Designing a minibinder for a Spiribacter DUF3108 protein

How can a small helical binder cover exposed leucines and aromatic rings while accommodating the charged side chains beside them? That is the problem at this site on a DUF3108 domain-containing protein from Spiribacter. All structures and outcomes here are model predictions, untested by experiment.

The target sequence is: MMPGRRVITAGLAMLLTVVGVGPSGSAAAGAESAFEPPPAFSARYDVRKAGLTLGHARLRFRRPAESRYLYRLSIRPSRIAGLFYSSTVREMSIGRIQADGFRPDVYRYNRSGGDDQRKAELRFDWDTLRVVNDIDDRPWRMDITRDTIDRVISPLQLMHDLTERDGDDELVYRIADGGTLKTYVLRIGERTTVDTPAGRFEALTIRRSDTDSDRETTLWVAPALGYLAVQVEQREDGDRNFRMVLNTVDGLPADTP

The starting binder, 63 residues long, is: MDIFEKLFKKLKSAKSFKEVKKILQEAYEKNDGGGSSFEDFVRGFARYIELIFELFFKRFRFN

Predicted complex (target, then binder):
Amino acid sequence: MMPGRRVITAGLAMLLTVVGVGPSGSAAAGAESAFEPPPAFSARYDVRKAGLTLGHARLRFRRPAESRYLYRLSIRPSRIAGLFYSSTVREMSIGRIQADGFRPDVYRYNRSGGDDQRKAELRFDWDTLRVVNDIDDRPWRMDITRDTIDRVISPLQLMHDLTERDGDDELVYRIADGGTLKTYVLRIGERTTVDTPAGRFEALTIRRSDTDSDRETTLWVAPALGYLAVQVEQREDGDRNFRMVLNTVDGLPADTP
Amino acid sequence: MDIFEKLFKKLKSAKSFKEVKKILQEAYEKNDGGGSSFEDFVRGFARYIELIFELFFKRFRFN
Repeated sequence: MMPGRRVITAGLAMLLTVVGVGPSGSAAAGAESAFEPPPAFSARYDVRKAGLTLGHARLRFRRPAESRYLYRLSIRPSRIAGLFYSSTVREMSIGRIQADGFRPDVYRYNRSGGDDQRKAELRFDWDTLRVVNDIDDRPWRMDITRDTIDRVISPLQLMHDLTERDGDDELVYRIADGGTLKTYVLRIGERTTVDTPAGRFEALTIRRSDTDSDRETTLWVAPALGYLAVQVEQREDGDRNFRMVLNTVDGLPADTP
Repeated sequence: MDIFEKLFKKLKSAKSFKEVKKILQEAYEKNDGGGSSFEDFVRGFARYIELIFELFFKRFRFN
């Protein structure tokens, strides 16, 4: 029986983190130039498995003040799948925008609407460089680094970092995820064309291989949308492949082909 | 599970709850070995959908 017999919560999160890793040259490098987040935008994605649309994801990024952000992600079943499975996942990241990047104050995860609810909250304390993790009412503290971000805001940090990239083929992120501090290495690959319901995009391929599993994540990010992902694929052994494909986007710059 | 994947594809075209029930009933009659109830068949399909979402929520990340 898998991690948790039936529960897919972060309660089985990785215990091993890379703590105290010195500065790389990527996500921590905001001192070279001022960080500029994307404008406010929203996006919708189709969630697919084996070509079948199972659900929808909605992203919403807002800037209620010049130095503040609010980011929300929701994932819900499609109309048909919703007749048989009613859970919705919501994630939120709220914090500050500073010269060297996003500075989350609070990250929240909630799965609700079905029999089995799950929640997580991370509260960042930048004065002490710690996060208070509260996963299903089990709190604990962990040390973080100055360049640490939450997992849900990290794609937006990536959008800026790719805009400012000058020749590097790897980007490194410290992510507070599942009650641990993780280091992800993203490898920049080739350009390709991606057809989506939102249009045809030239996209840069970004790959991440997890060292703790056979999971591989591929993002296709479009320069015309400030490097927003237009397609994301996650592959793992067997038929455990999922894909998200951009359906609509509002508020981002686009070069219409 | 070819049976349930095929059923889900067929349900995609349903325009009403009535059509959903009809498609489920037809699939039950076509694929039941004669030992389970329609309710058990529907519960099995719901379990199939549930497991897909549980896998997705466990493993899928944007980053």

The binder's first helix lies against the target's Leu52, Leu54 and Ile80. Its third helix runs from target Phe84 toward Phe242, ending in a short tail. Each step mutates the running best, initially this starting design, and is compared with it.

1. What do K58M in the third helix and N63D in the tail do? The design ranks lower. Binder Asn63 hydrogen-bonds to target Ser154 and Arg208, whereas Asp63 only grazes Thr180. Met58 brushes target Ala10, where lysine has no lasting partner. The binder also moves, taking its Phe60 away from target Val232 and Gln234. These losses may explain the drop, and neither mutation is kept.

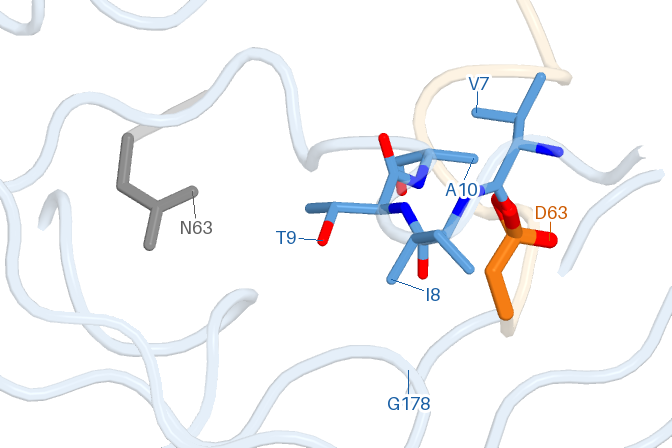
N63D near target Thr9, Ala10 and Gly178, with the old binder overlaid on the new pose, the old side chain gray, the new orange and target residues blue. Only one of the repeated predictions is pictured each time, with dashes for its possible hydrogen bonds; only those that persist from model to model count as bonds in the text.

2. How does the binder respond to F8I, A14L and K58L? It ranks lower, and the model cannot place it reliably. In the running best, first-helix Phe8 nestles among target Leu52, Leu54, Ile80 and Ala81, and the backbone of loop residue Ala14 bonds to target Arg79. Isoleucine may fill the ring's space poorly, but the three mutations cannot be separated.

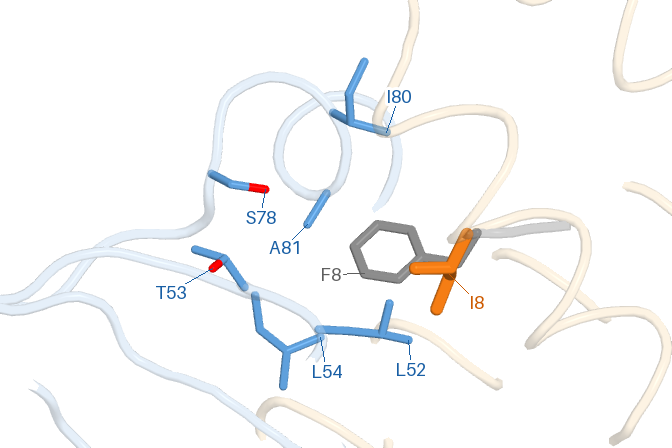
F8I overlaid on the earlier pose, near target Leu52, Leu54, Ile80 and Ala81.

3. What comes of K9Y, E54I and F60W? The ranking is about unchanged, so the starting design stays. Binder Tyr9 keeps lysine's contact with target Leu52 and adds a hydrogen bond to the Ala50 backbone. Ile54 skims target Asp116. Trp60 covers the same target residues as phenylalanine but loses the backbone bond to Gln234. Gains and losses may cancel.

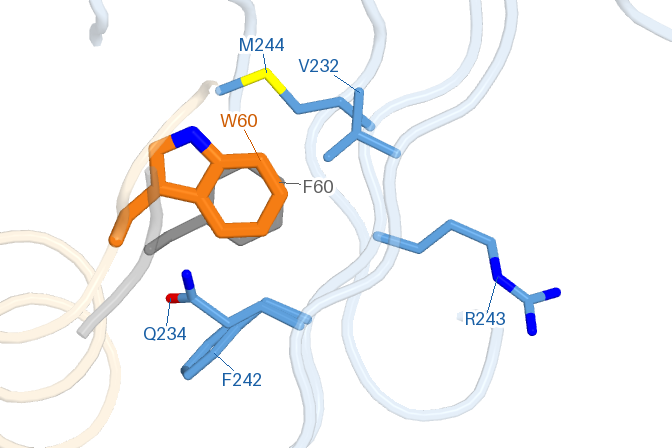
F60W beside target Val232, Gln234, Phe242 and Met244.

4. Where do E50Q and R61G leave the design? It ranks higher and becomes the running best. Binder Gln50, like the glutamate, rests against target Tyr85. In the tail, Arg61 forms a salt bridge with target Asp177 but crowds the similarly charged Arg151; Gly61 instead bonds to Arg151 through its backbone. The binder resettles, bringing its Phe62 onto target Tyr109 and Ala120. Less repulsion and a more flexible tail are plausible causes.

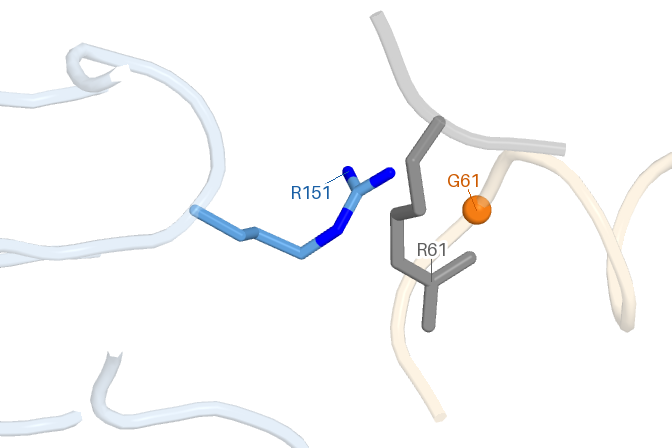
R61G beside target Arg151, with the old binder overlaid on the new pose.

5. What happens with F45M and F62Y? The result ranks far lower, with no dependable binding arrangement. In the running best, third-helix Phe45 meets target Phe84, and tail residue Phe62 sits among target Tyr107, Tyr109 and their neighbours. Methionine gives up a flat aromatic face and tyrosine adds a hydroxyl, but this step alone cannot show which matters.

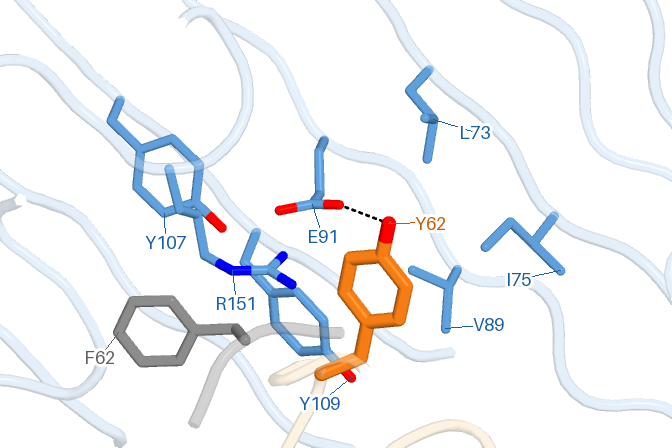
F62Y near target Ile75, Glu91, Tyr107 and Tyr109.

6. What is the effect of L11W, A46W and I49F? This design ranks far lower, and its placement is uncertain. Binder Leu11 in the first helix and Ala46 and Ile49 in the third all converge on target Phe84, with Leu11 also meeting Ile80. Enlarging them together probably overfills that space or disturbs the binder's own core.

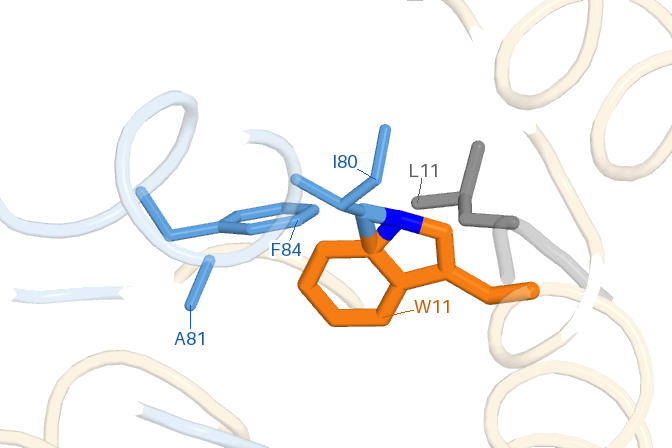
L11W beside target Ile80, Ala81 and Phe84.

7. How do F8Y and F62Y fare together? They rank higher, and both are carried forward. Binder Tyr8 retains the ring's hydrophobic contacts and adds hydrogen bonds to target Ser78 and the Thr53 backbone, a good chemical match for a greasy patch with a polar rim. Tyr62 loses target Leu122 and Ile135 but gains a backbone bond to Tyr109. Its acceptance here makes F45M the likelier cause of the drop in step 5.

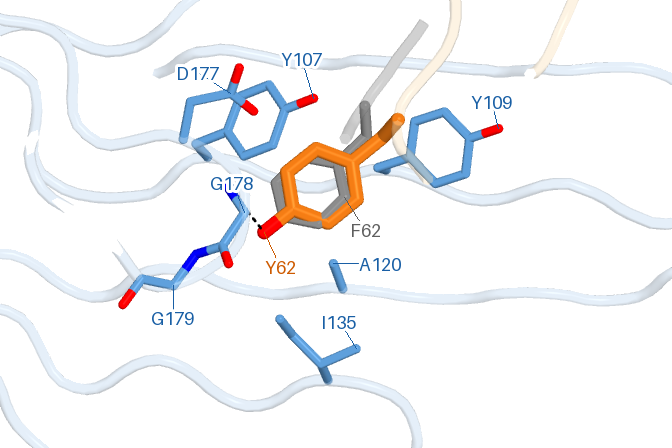
F62Y among target Tyr107, Tyr109, Ala120 and Asp177.

8. What follows from Y8I, A14S and K58L? The design ranks far lower. Binder Ile8 reaches only target Lys49 and Leu52, without tyrosine's hydrogen bonds, and Ser14 loses the backbone bond to target Arg79. The binder is displaced, and Leu58 finds new partners, including target Ile75, Tyr85 and Val89. These apparently cannot offset the first helix's losses. Step 2 alters the same positions, so the blame remains shared.

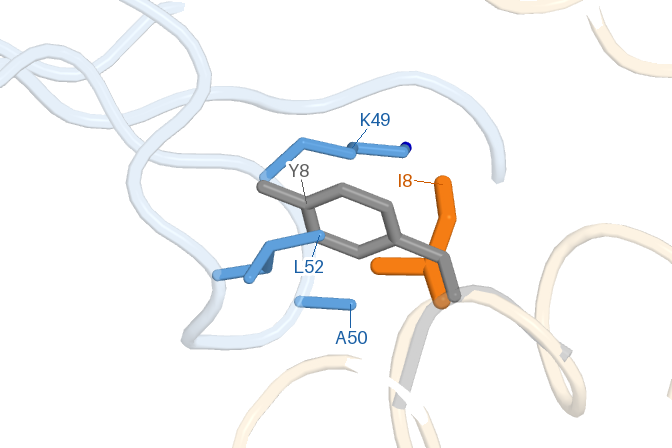
Y8I near target Lys49, Ala50 and Leu52, with the old binder overlaid on the new pose.

9. What do E5K and F60M bring? The pair ranks higher, giving a new running best. First-helix Lys5 keeps glutamate's contact with target Leu52 and adds a hydrogen bond to the Ala50 backbone. At the end of the third helix, Met60 exchanges the ring's contacts with target Gln234 and Phe242 for a backbone bond to Arg151. A flexible side chain may suit this spot, though either mutation could be responsible.

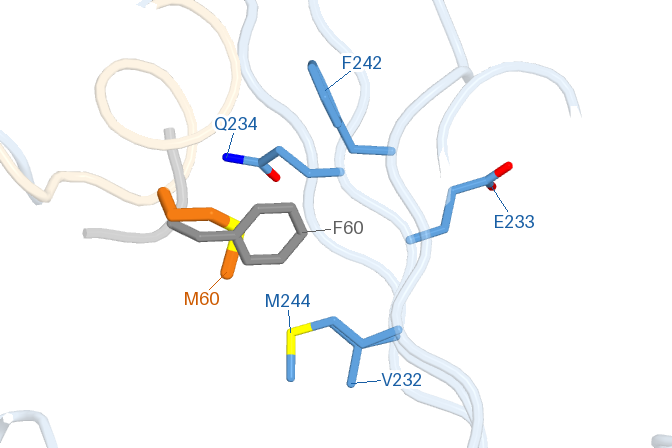
F60M near target Val232, Gln234 and Phe242.

10. How does the design do with E54D and G61D? It ranks far lower. Binder Asp54 hydrogen-bonds to target Tyr85, which glutamate only brushes. Asp61 forms salt bridges with target Arg111 and Arg118 and bonds to Tyr109, where glycine merely grazes Arg151. These attractive contacts do not explain the result. Aspartate's poor fit in helices, or the loss of glycine's flexibility, might.

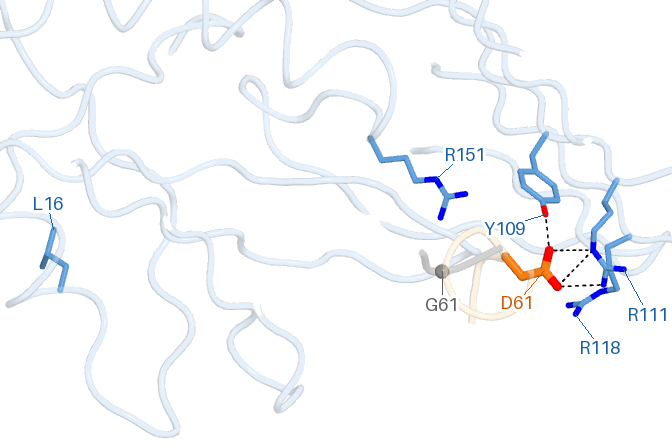
G61D among target Tyr109, Arg111, Arg118 and Arg151.

11. What about V42A and E54S, both in the third helix? This variant ranks far lower too. Binder Ala42 loses valine's faint contact with target Phe84, while Ser54 stays as marginal to target Tyr85 as glutamate. So little changes at the interface that the cause may lie within the binder. Glu54 is not clearly essential, since step 3 replaces it without a net penalty.

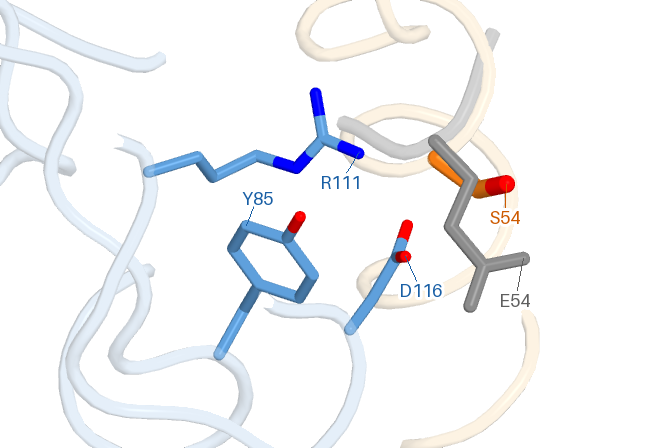
E54S near target Tyr85, Arg111 and Asp116.

12. How do V20I, Q50V and F56L compare? They rank about level and are not adopted. In the second helix, Ile20 meets target Ile80 instead of Leu83. Val50 stays against target Tyr85 but lacks glutamine's bond to the Phe84 backbone. Leu56 keeps target Phe242 while losing Val47 and Ile75. Binder Met60 now reaches Ile75, which perhaps compensates.

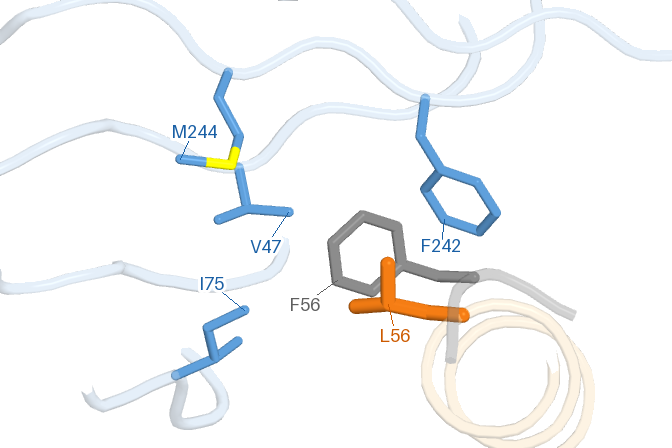
F56L near target Val47, Ile75 and Phe242.

13. What results from L11K and Y62F? The design ranks far lower, and no trustworthy complex emerges. In the running best, binder Leu11 leans on target Ile80, and Tyr62 now hydrogen-bonds to target Glu91. Phenylalanine lacks that hydroxyl but is tolerated in earlier designs, so a charge in Leu11's hydrophobic surroundings is the stronger suspect.

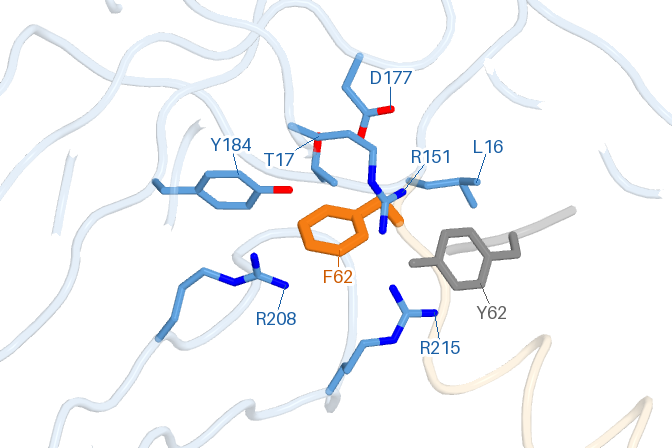
Y62F overlaid on the earlier pose, with target Leu16, Arg151, Asp177 and Arg208.

14. What do K12E, K58H and R59Q change? The design ranks higher and takes over as the running best. First-helix Glu12 bonds to the target's Thr53 backbone, where lysine makes only glancing contact. His58 sits lightly against target Arg215. Gln59 trades arginine's salt bridge with target Glu236 for hydrogen bonds to Glu236 and the Arg240 backbone. Shedding positive charge near the target's arginines may help, although no single mutation can be credited.

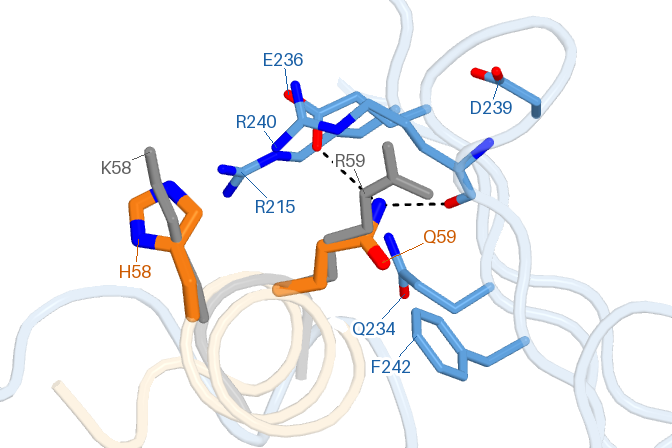
R59Q and K58H near target Arg215, Gln234, Glu236 and Arg240.

15. How do K9F and M60V turn out? They rank lower. Binder Phe9 keeps target Leu52 and adds Gly51. Val60 meets target Gln234 and bonds to Arg151 through its backbone, but loses Leu15 and Leu16, which methionine reaches in the running best. Binder Tyr62 also leaves target Ile75, Val89 and Glu91. A short, branched residue at position 60 may unsettle the tail.

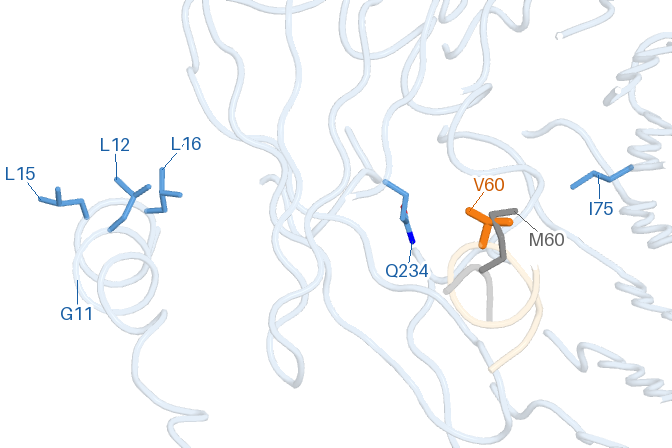
M60V near target Leu15, Leu16 and Gln234.

16. What difference do K5E and I52L make? The ranking holds about steady, and the running best stays. Binder Glu5 retains target Leu52 but loses Ala50. The binder's own Leu52 keeps target Leu54 and swaps Phe242 for Lys49. Restoring glutamate at no net cost hints that F60M matters more in step 9, though I52L could mask a loss.

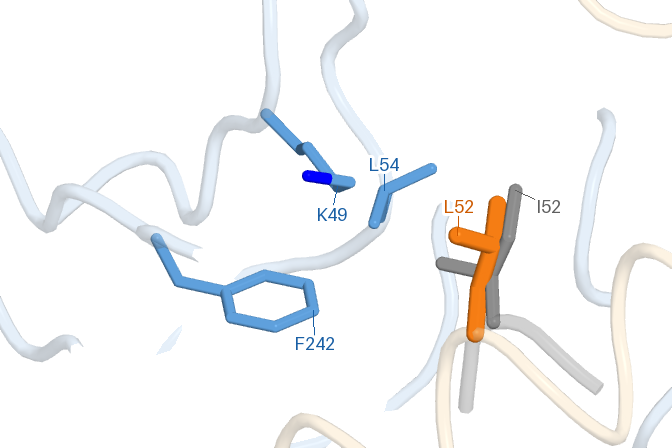
I52L beside target Lys49, Leu54 and Phe242.

The best design overall comes from step 14. It carries E5K, F8Y, K12E, E50Q, K58H, R59Q, F60M, R61G and F62Y, ranks far higher than the start, and has a confidently predicted interface.

Its sequence is: MDIFKKLYKKLESAKSFKEVKKILQEAYEKNDGGGSSFEDFVRGFARYIQLIFELFFHQMGYN

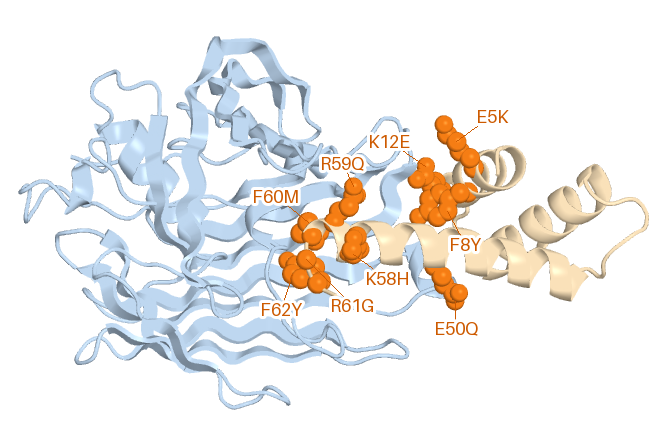
The final complex, with the target pale blue, the binder pale orange and side chains that differ from the start as orange spheres.

So what does this target want from a binder? The predictions favor an aromatic ring at binder position 8, with tyrosine covering target Leu52, Leu54 and Ile80 while bonding to the polar rim. They favor keeping binder Leu11 against target Ile80, and the close fit of Phe45, Ala46 and Ile49 around target Phe84. Binder Phe53 and Phe57 continue the hydrophobic face over target Tyr85, though neither is varied here. Positions 52 and 56 appear to accept leucine.

Toward the arginine-rich end of the site, the predictions favor neutral, adaptable binder residues: Gln59 for hydrogen bonding, Met60 for reach, Gly61 for flexibility and Tyr62 against target Tyr109. Since mutations always arrive in groups, these preferences are inferences. The changes to avoid are those found in lower-ranking designs: isoleucine at 8, charge at 11, added bulk around target Phe84, loss of the ring at 45, valine at 60, and aspartates at 54 and 61, even when they add hydrogen bonds and salt bridges.